Client: The target is an HPt domain-containing protein from a Gammaproteobacteria bacterium, and the site is a mostly helical surface with a short stretch of loop. My binder is an antibody Fv.

Target sequence: MEGRPLDSVLDSEALDTIKSLEQPGTPSLLKRVIDTYLETSAPLVETISRSTQEKNAEDLLQSSHSLKSSSANVGAKRLAGLCAELESFARDEQLDDLVGRAEVVSKEYGLVVEALQVELSNIQE

Starting design: VH: EVQLVQSGAEVKKPGESLKISCKGSGYDDDKYAVGWVRQMPGKGLEWMGIIISYLDFIRYSPSFQGQVTISADKSISTAYLQWSSLKASDTAMYYCARAELPDLPLQFWGQGTLVTVSS VL: DIQMTQSPSSLSASVGDRVTITCRASQSISSKLNWYQQKPGKAPKLLIYAASSLQSGVPSRFSGSGSGTDFTLTISSLQPEDFATYYCQQNYRAPFTFGQGTKVEVK

In silico complex, binder last:
């Protein structure tokens, strides 16, 4: 999975659906969705990393569930899938050996942020 | 299981106000949209508008802009459709439906609220 | 606004028939076309989204095809529970307009 092209990190269909609601002459809904994601997702990634180190099942469950849902909304399917796995482990209280999985989440999150910044740069004001 | 439960049928007179509700439940988060659809007696489906409450976003069909108000209370997972002054031509079945982001087809529907406006 | 026109307005069919309903958009909508089923006294039910994607729980005898302006819903072998009214809807650009409906009746 190394060196994934940025155009494969996000599902363009998810972004197109968001654009379908936009009205010319009004602020971009896509920009609002992306800004909201970027604003709320970084603390969730931090909480996932900390929770796997501290073996905090409740924090891991809540943060992985939230990041799963918000990532799906911006078309970040792989990140959403990684979060679903962590959510399942947290629900079953199987918290051994998850630090490596949290590192994969952080790496994929970096790619998602980079791809979303490209999308933001393409939005006309 | 996602469920949408709408408020009960209404019988009103022209000029009266009305607010109907659509309460959602299920194993989900707040990252979804609620659409409103009108069906006049014996007629087809009409898209009225959509609300995405976690983004504070509302889009109306031009036919309904200024005629109704769409709103939501996120704390109780409830969307609303509201008239300030009903007309006889507002007599219809009103459906709410949940659309999930990123795809916006109307996946889950409420049972409908029949609104009858007559003198 | 994008207008959606269905054909036919109604049709009569027997159990086992292959049924085809068409939907035409007034401009290209790519593949942003949904199909719904509605039975009398009931809320609509999503069948197909994105022109050809089958909604979870919908029988495989339902299929959708098309892109651009011309779309088709096909029921490969009509069952007794399939007598209903069918609506297309575009979600390419708001307002997300519906077609006028096609009633499928018992012959």
């Amino acid at each position: 999975m190394e060196g994934r092209p940025l155009d494969s990190v996000l599902d363009s269909e998810a972004l197109d659906t968001i654009k379908s609601l936009e009205q010319p002459g009004t602020p971009s809904l896509l920009k609002r969705v992306i800004d909201t994601y970027l604003e709320t997702s970084a603390p969730l990634v931090e909480t996932i990393s900390r929770s796997t180190q501290e073996k905090n099942a409740e924090d891991l469950l809540q943060s992985s569930h939230s990041l799963k849902s918000s990532s799906a909304n911006v078309g970040a399917k792989r990140l959403a899938g990684l979060c679903a796995e962590l959510e399942s482990f947290a629900r079953d209280e199987q918290l051994d050996d998850l630090v490596g999985r949290a590192e994969v989440v952080s790496k994929e999150y970096g790619l998602v942020v980079e791809a979303l910044q490209v999308e933001l740069s393409n939005i006309q004001e | 299981e996602v469920q949408l439960v709408q408020s009960g049928a209404e019988v009103k007179k022209p000029g009266e106000s009305l607010k109907i509700s659509c309460k959602g439940s299920g194993y989900d988060d707040d990252k979804y949209a609620v659409g409103w659809v009108r069906q006049m007696p014996g007629k087809g489906l009409e898209w009225m508008g959509i609300i995405i409450s976690y983004l504070d976003f509302i889009r109306y069909s031009p036919s309904f802009q200024g005629q109704v108000t769409i709103s939501a209370d996120k704390s109780i997972s409830t969307a609303y459709l509201q008239w300030s002054s009903l007309k006889a031509s507002d007599t219809a079945m009103y459906y709410c439906a949940r659309a999930e982001l990123p795809d916006l087809p109307l996946q889950f529907w409420g049972q409908g609220t029949l609104v009858t406006v007559s003198s | 606004d994008i207008q959606m026109t269905q054909s036919p307005s109604s049709l009569s069919a027997s159990v086992g028939d292959r049924v085809t309903i068409t939907c035409r958009a007034s401009q290209s909508i790519s593949s942003k076309l949904n199909w719904y089923q509605q039975k009398p006294g009931k809320a609509p039910k999503l069948l197909i989204y994105a022109a050809s994607s089958l909604q979870s729980g919908v029988p495989s005898r339902f299929s959708g095809s098309g892109s651009g302006t011309d779309f088709t819903l096909t029921i490969s072998s009509l069952q007794p529970e399939d007598f209903a009214t069918y609506y297309c809807q575009q979600n390419y650009r708001a307002p997300f307009t519906f077609g006028q409906g096609t009633k499928v009746e018992v012959k």

Consultant: Every structure and outcome here is a computed prediction, with no laboratory measurement behind it. Numbering runs sequentially along each chain, and I mark binder residues as heavy-chain or light-chain.

Client: Heavy-chain K31, in CDR-H1, only grazes target S69, S70 and N73. Does K31D cost us anything in binding?

Consultant: No cost; binding is predicted to hold. The aspartate forms a hydrogen bond to target N73, and heavy-chain Y54 also settles against that residue. The new bond may only repay the cost of stripping water from the polar groups. The starting design remains the incumbent.

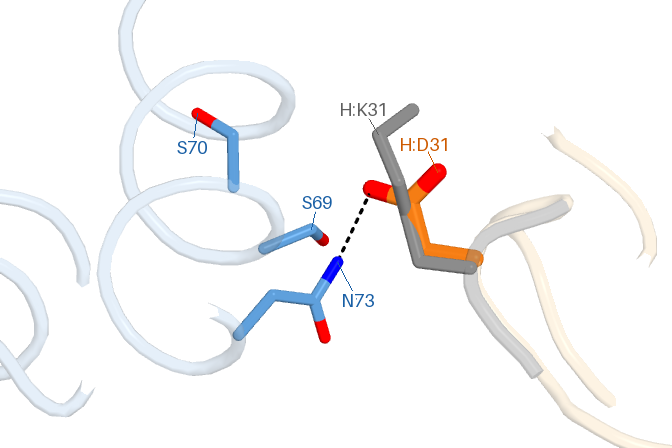
Heavy-chain K31D, with the old side chain in gray, the new one in orange, and target S69, S70 and N73 in blue. Dashes in these pictures mark polar contacts in a single prediction; only those that persist from model to model count as bonds in the text.

Client: Does heavy-chain K31T, replacing the same loosely engaged lysine, make the binder less effective?

Consultant: No, it is modelled as equally effective. Threonine also hydrogen-bonds to target N73. Positive, negative and neutral side chains fare alike here, which suggests that charge matters little at this position. The incumbent keeps its lysine.

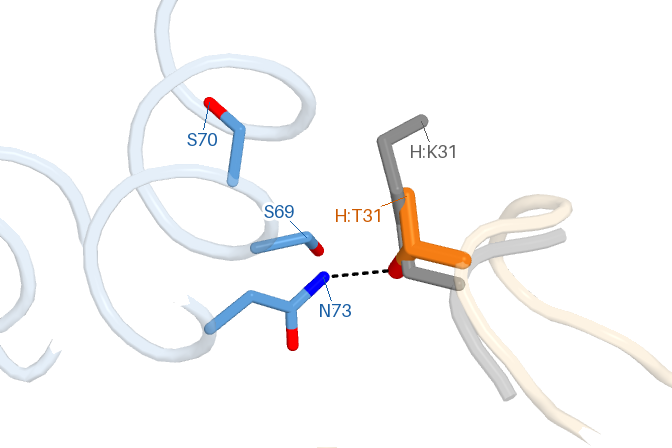
Heavy-chain K31T beside target S69, S70 and N73.

Client: Light-chain A94, in CDR-L3, shares a backbone-to-backbone hydrogen bond with target S20 and rests against target L21. Would the A94L mutant outcompete the incumbent?

Consultant: No, it is predicted to lose. Leucine still meets target L21, but the backbone bond is gone. Contacts shift elsewhere too: despite some new heavy-chain packing, light-chain F96 leaves target S20, heavy-chain L55 leaves target T36, and heavy-chain P102 loses its bond to target T17. The larger side chain probably cannot fit without displacing the binder, so alanine stays.

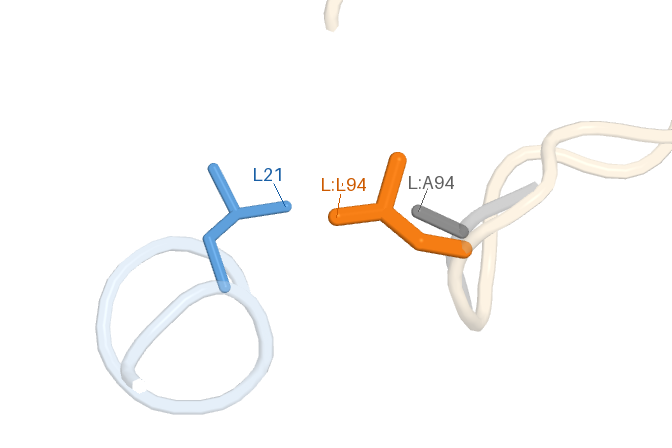
Light-chain A94L near target L21, with the old binder laid onto the new pose.

Client: Light-chain Y92, also in CDR-L3, just brushes target S20. Is the Y92Q mutant expected to keep, gain or lose binding?

Consultant: It is expected to lose binding. Glutamine brushes target S20 in the same way, so the contacts don't explain the loss. The aromatic ring might support the loop's shape, but that is a guess. Tyrosine stays.

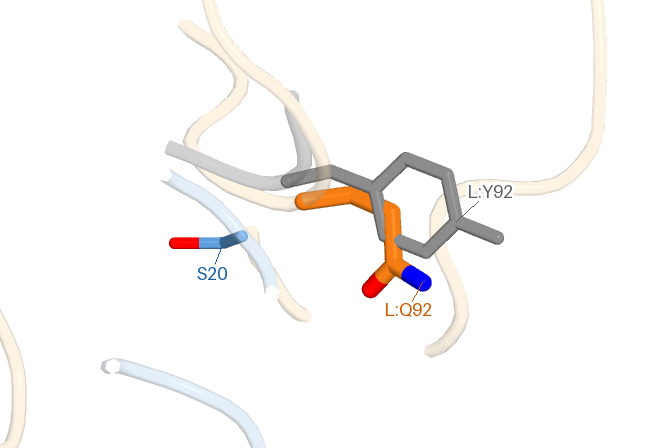
Light-chain Y92Q with target S20.

Client: Heavy-chain D29, in CDR-H1, hydrogen-bonds to target S69. Should D29L be considered a gain-of-binding mutation?

Consultant: No, it loses binding in the prediction. Leucine finds no lasting contact with the target. A carboxylate can accept a hydrogen bond from a serine hydroxyl, whereas a hydrocarbon side chain cannot, which likely accounts for the loss. The incumbent is unchanged.

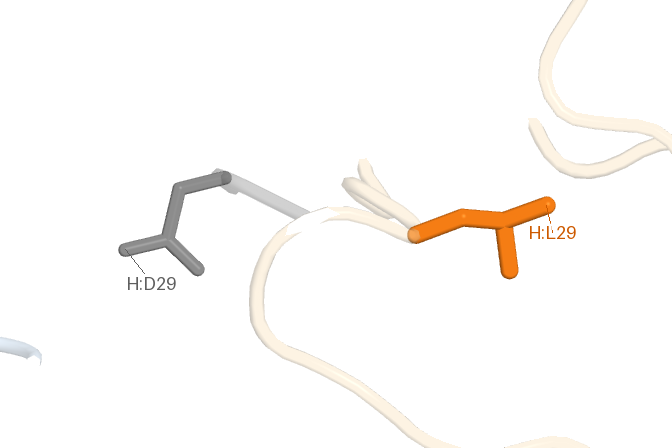
Heavy-chain D29L, with the old binder superimposed on the new pose.

Client: Light-chain N91, in CDR-L3, has only a marginal contact with target S20. Does N91H cost us any binding?

Consultant: No, predicted binding holds. Histidine is just as peripheral to target S20, so it seems neither side chain contributes much directly. The mutation is not carried forward.

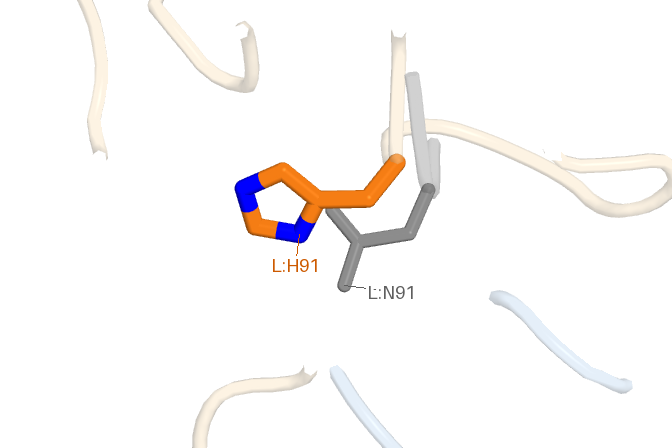
Close-up of light-chain N91H.

Client: Heavy-chain R59, in CDR-H2, hydrogen-bonds to the backbone of target L21 and E22 and lies against target Q23. Does R59M render the binder less effective?

Consultant: Yes, it is predicted to be far less effective. The mutant cannot be placed reliably on the target, so there are no new contacts to describe. Where a helix gives way to a loop, backbone carbonyls are often free to accept hydrogen bonds, and arginine is well suited to donate them. Methionine is long but has no such donors, so the mutation probably removes an anchor. Arginine stays.

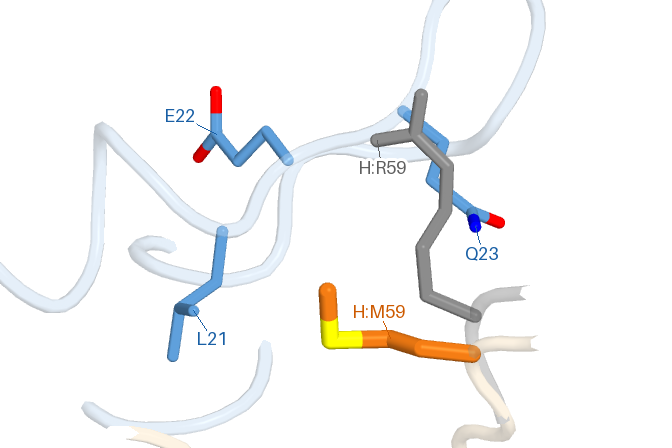
Heavy-chain R59M with target L21, E22 and Q23.

Client: Heavy-chain L55, in CDR-H2, nestles against target V33 and T36, and its backbone hydrogen-bonds to target R32. Would the L55T mutant beat the incumbent for the target?

Consultant: No, the prediction is that it would lose. Threonine leans on target R32, but the hydrogen bond and the packing against target V33 and T36 disappear. It is shorter, more polar and branched close to the backbone, so it probably cannot cover that patch as leucine does. We keep leucine.

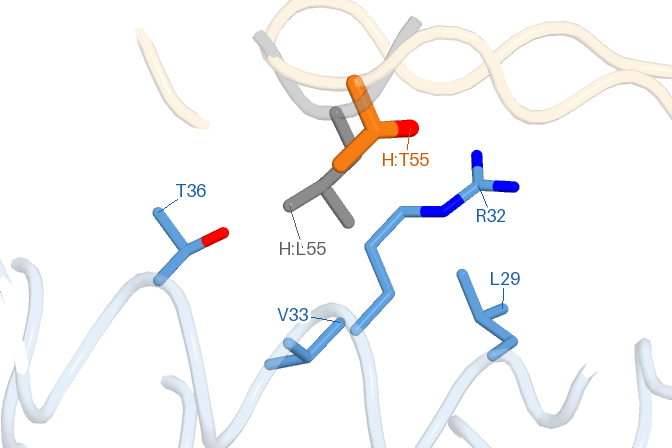
Heavy-chain L55T among target L29, R32, V33 and T36.

Client: Its neighbor, heavy-chain Y54, hydrogen-bonds to target N73. Should I expect Y54N to keep, gain or lose binding?

Consultant: Expect it to lose binding. Asparagine makes no stable target contact, and new packing between heavy-chain R59 and target L21 does not compensate. Asparagine can form hydrogen bonds, but it apparently lacks the reach of tyrosine. The incumbent stands.

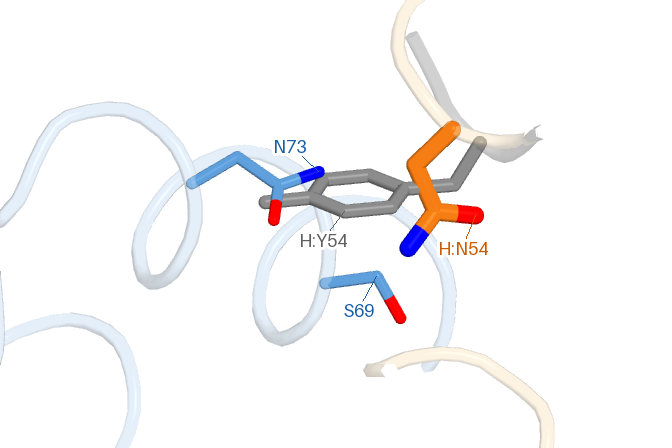
Heavy-chain Y54N with target S69 and N73, the old binder overlaid on the new pose.

Client: Light-chain R93, in CDR-L3, skims target S20. Does R93N count as a gain-of-binding mutation?

Consultant: No, its computed effect on binding is neutral. Asparagine likewise skims target S20, so arginine's length and charge appear dispensable here. With nothing gained, the starting design is still the incumbent.

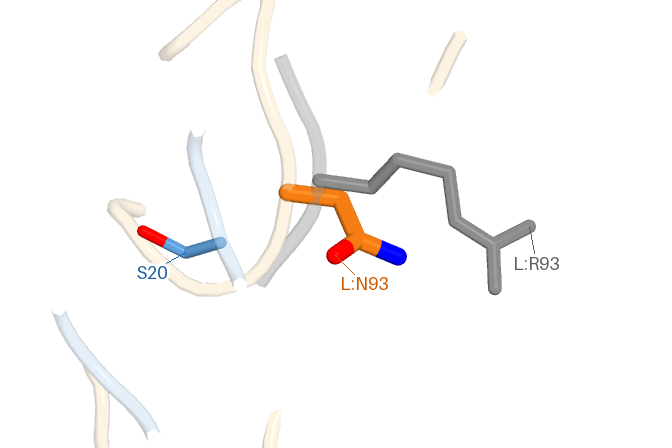
Light-chain R93N near target S20.

Client: Heavy-chain F57, in CDR-H2, sits against target L21 and L29. Does F57M cost us anything?

Consultant: Yes, predicted binding falls. Methionine retains target L29 but loses target L21. New contacts appear, including a hydrogen bond from light-chain S30 to target E13. However, light-chain K32 loses its salt bridge to that glutamate, heavy-chain P102 its bond to target T17, and heavy-chain L55 its packing against target T36. A broad, rigid ring probably spans the leucines better than a flexible chain does. Phenylalanine stays.

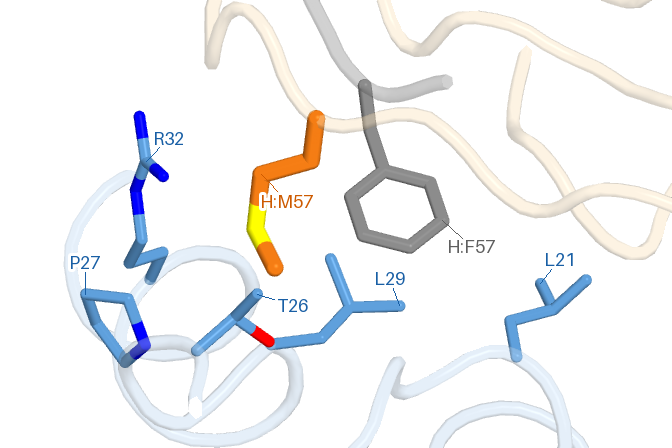
Heavy-chain F57M with target L21, T26, P27, L29 and R32.

Client: Heavy-chain D56, in CDR-H2, hydrogen-bonds through its backbone to target R32. Does D56N leave the binder less effective?

Consultant: No, it is predicted to be equally effective. The backbone bond persists, while heavy-chain P102 picks up contact with target N73 and light-chain K32 bonds to the backbone of target E13. A main-chain bond doesn't require a charged side chain, which may be why the amide is tolerated. The incumbent doesn't change.

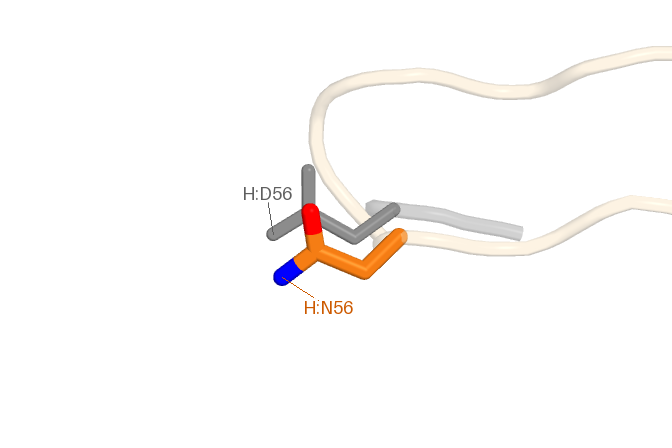
Close-up of heavy-chain D56N.

Client: Light-chain F96, in CDR-L3, presses against target S20 and L21. Would the F96Y mutant outcompete the incumbent?

Consultant: Yes, on the prediction it plausibly would. Tyrosine keeps the contact with target L21 and adds a hydrogen bond to target S20. The likely advantage is that the ring is preserved while the added hydroxyl finds a polar partner already close by. This mutant becomes the incumbent.

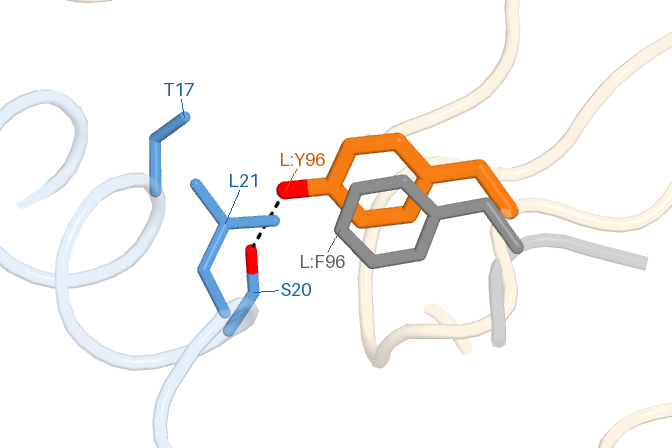
Light-chain F96Y with target T17, S20 and L21.

Client: In that incumbent, heavy-chain P102, in CDR-H3, contacts target A14 and N73, and its backbone hydrogen-bonds to target T17. Is P102H expected to keep, gain or lose binding?

Consultant: It is expected to gain binding. Histidine preserves those contacts, extends to target A72 and hydrogen-bonds to target N73. In addition, the backbone of heavy-chain K31 bonds to target N73, and heavy-chain Y54 comes against target T36. The larger, polar ring probably fills space that proline leaves open while offering a bond that proline's side chain cannot make. The mutation is carried forward.

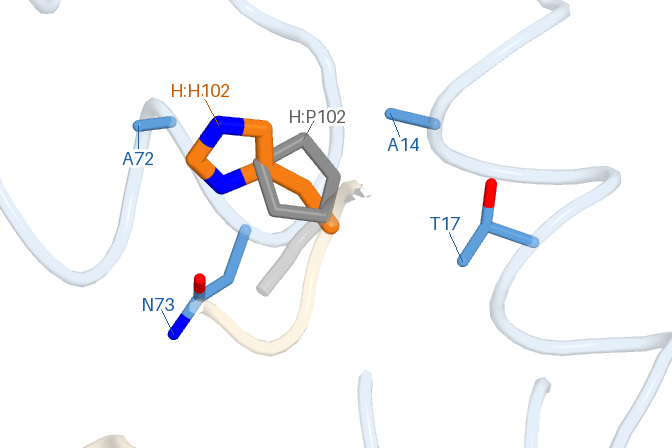
Heavy-chain P102H with target A14, T17, A72 and N73.

Client: Which design is best overall?

Consultant: The one carrying light-chain F96Y + heavy-chain P102H. It is predicted to bind far better than the starting design, and its interface is modelled with confidence.

Final design: VH: EVQLVQSGAEVKKPGESLKISCKGSGYDDDKYAVGWVRQMPGKGLEWMGIIISYLDFIRYSPSFQGQVTISADKSISTAYLQWSSLKASDTAMYYCARAELHDLPLQFWGQGTLVTVSS VL: DIQMTQSPSSLSASVGDRVTITCRASQSISSKLNWYQQKPGKAPKLLIYAASSLQSGVPSRFSGSGSGTDFTLTISSLQPEDFATYYCQQNYRAPYTFGQGTKVEVK

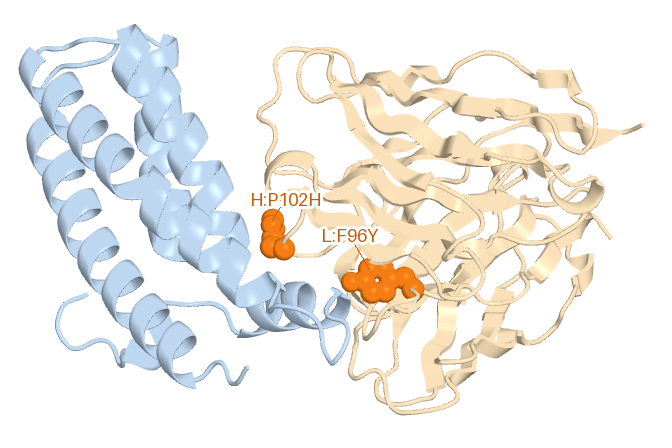
The whole final complex, with the target in pale blue, the binder in pale orange, and the side chains of light-chain F96Y + heavy-chain P102H as orange spheres.

Client: So what does this target want from a binder?

Consultant: The predictions favor a hydrophobic cluster around target L21, supplied by heavy-chain I50, F57 and L104 and light-chain A94 and Y96. Within it, they prefer an aromatic ring at heavy-chain 57, a small residue at light-chain 94 and a ring whose hydroxyl reaches target S20 at light-chain 96. Nearby, heavy-chain L55 covers target V33 and T36.

Among the polar contacts, they favor arginine at heavy-chain 59 for the backbone of target L21 and E22, aspartate at heavy-chain 29 for target H65 and S69, and histidine at heavy-chain 102 for target A72 and N73. Light-chain K32 pairs with target E13, though no mutant tests it directly. Tyrosine is preferred at heavy-chain 54, where its partner in the final design is target T36, and for unclear reasons at light-chain 92.

Heavy-chain 31 and 56 and light-chain 91 and 93 tolerate the substitutions tried, without predicted benefit. The predictions argue against adding bulk at light-chain 94, shortening heavy-chain 54 or 55, giving up the ring at heavy-chain 57, and putting nonpolar side chains at heavy-chain 29 or, above all, heavy-chain 59.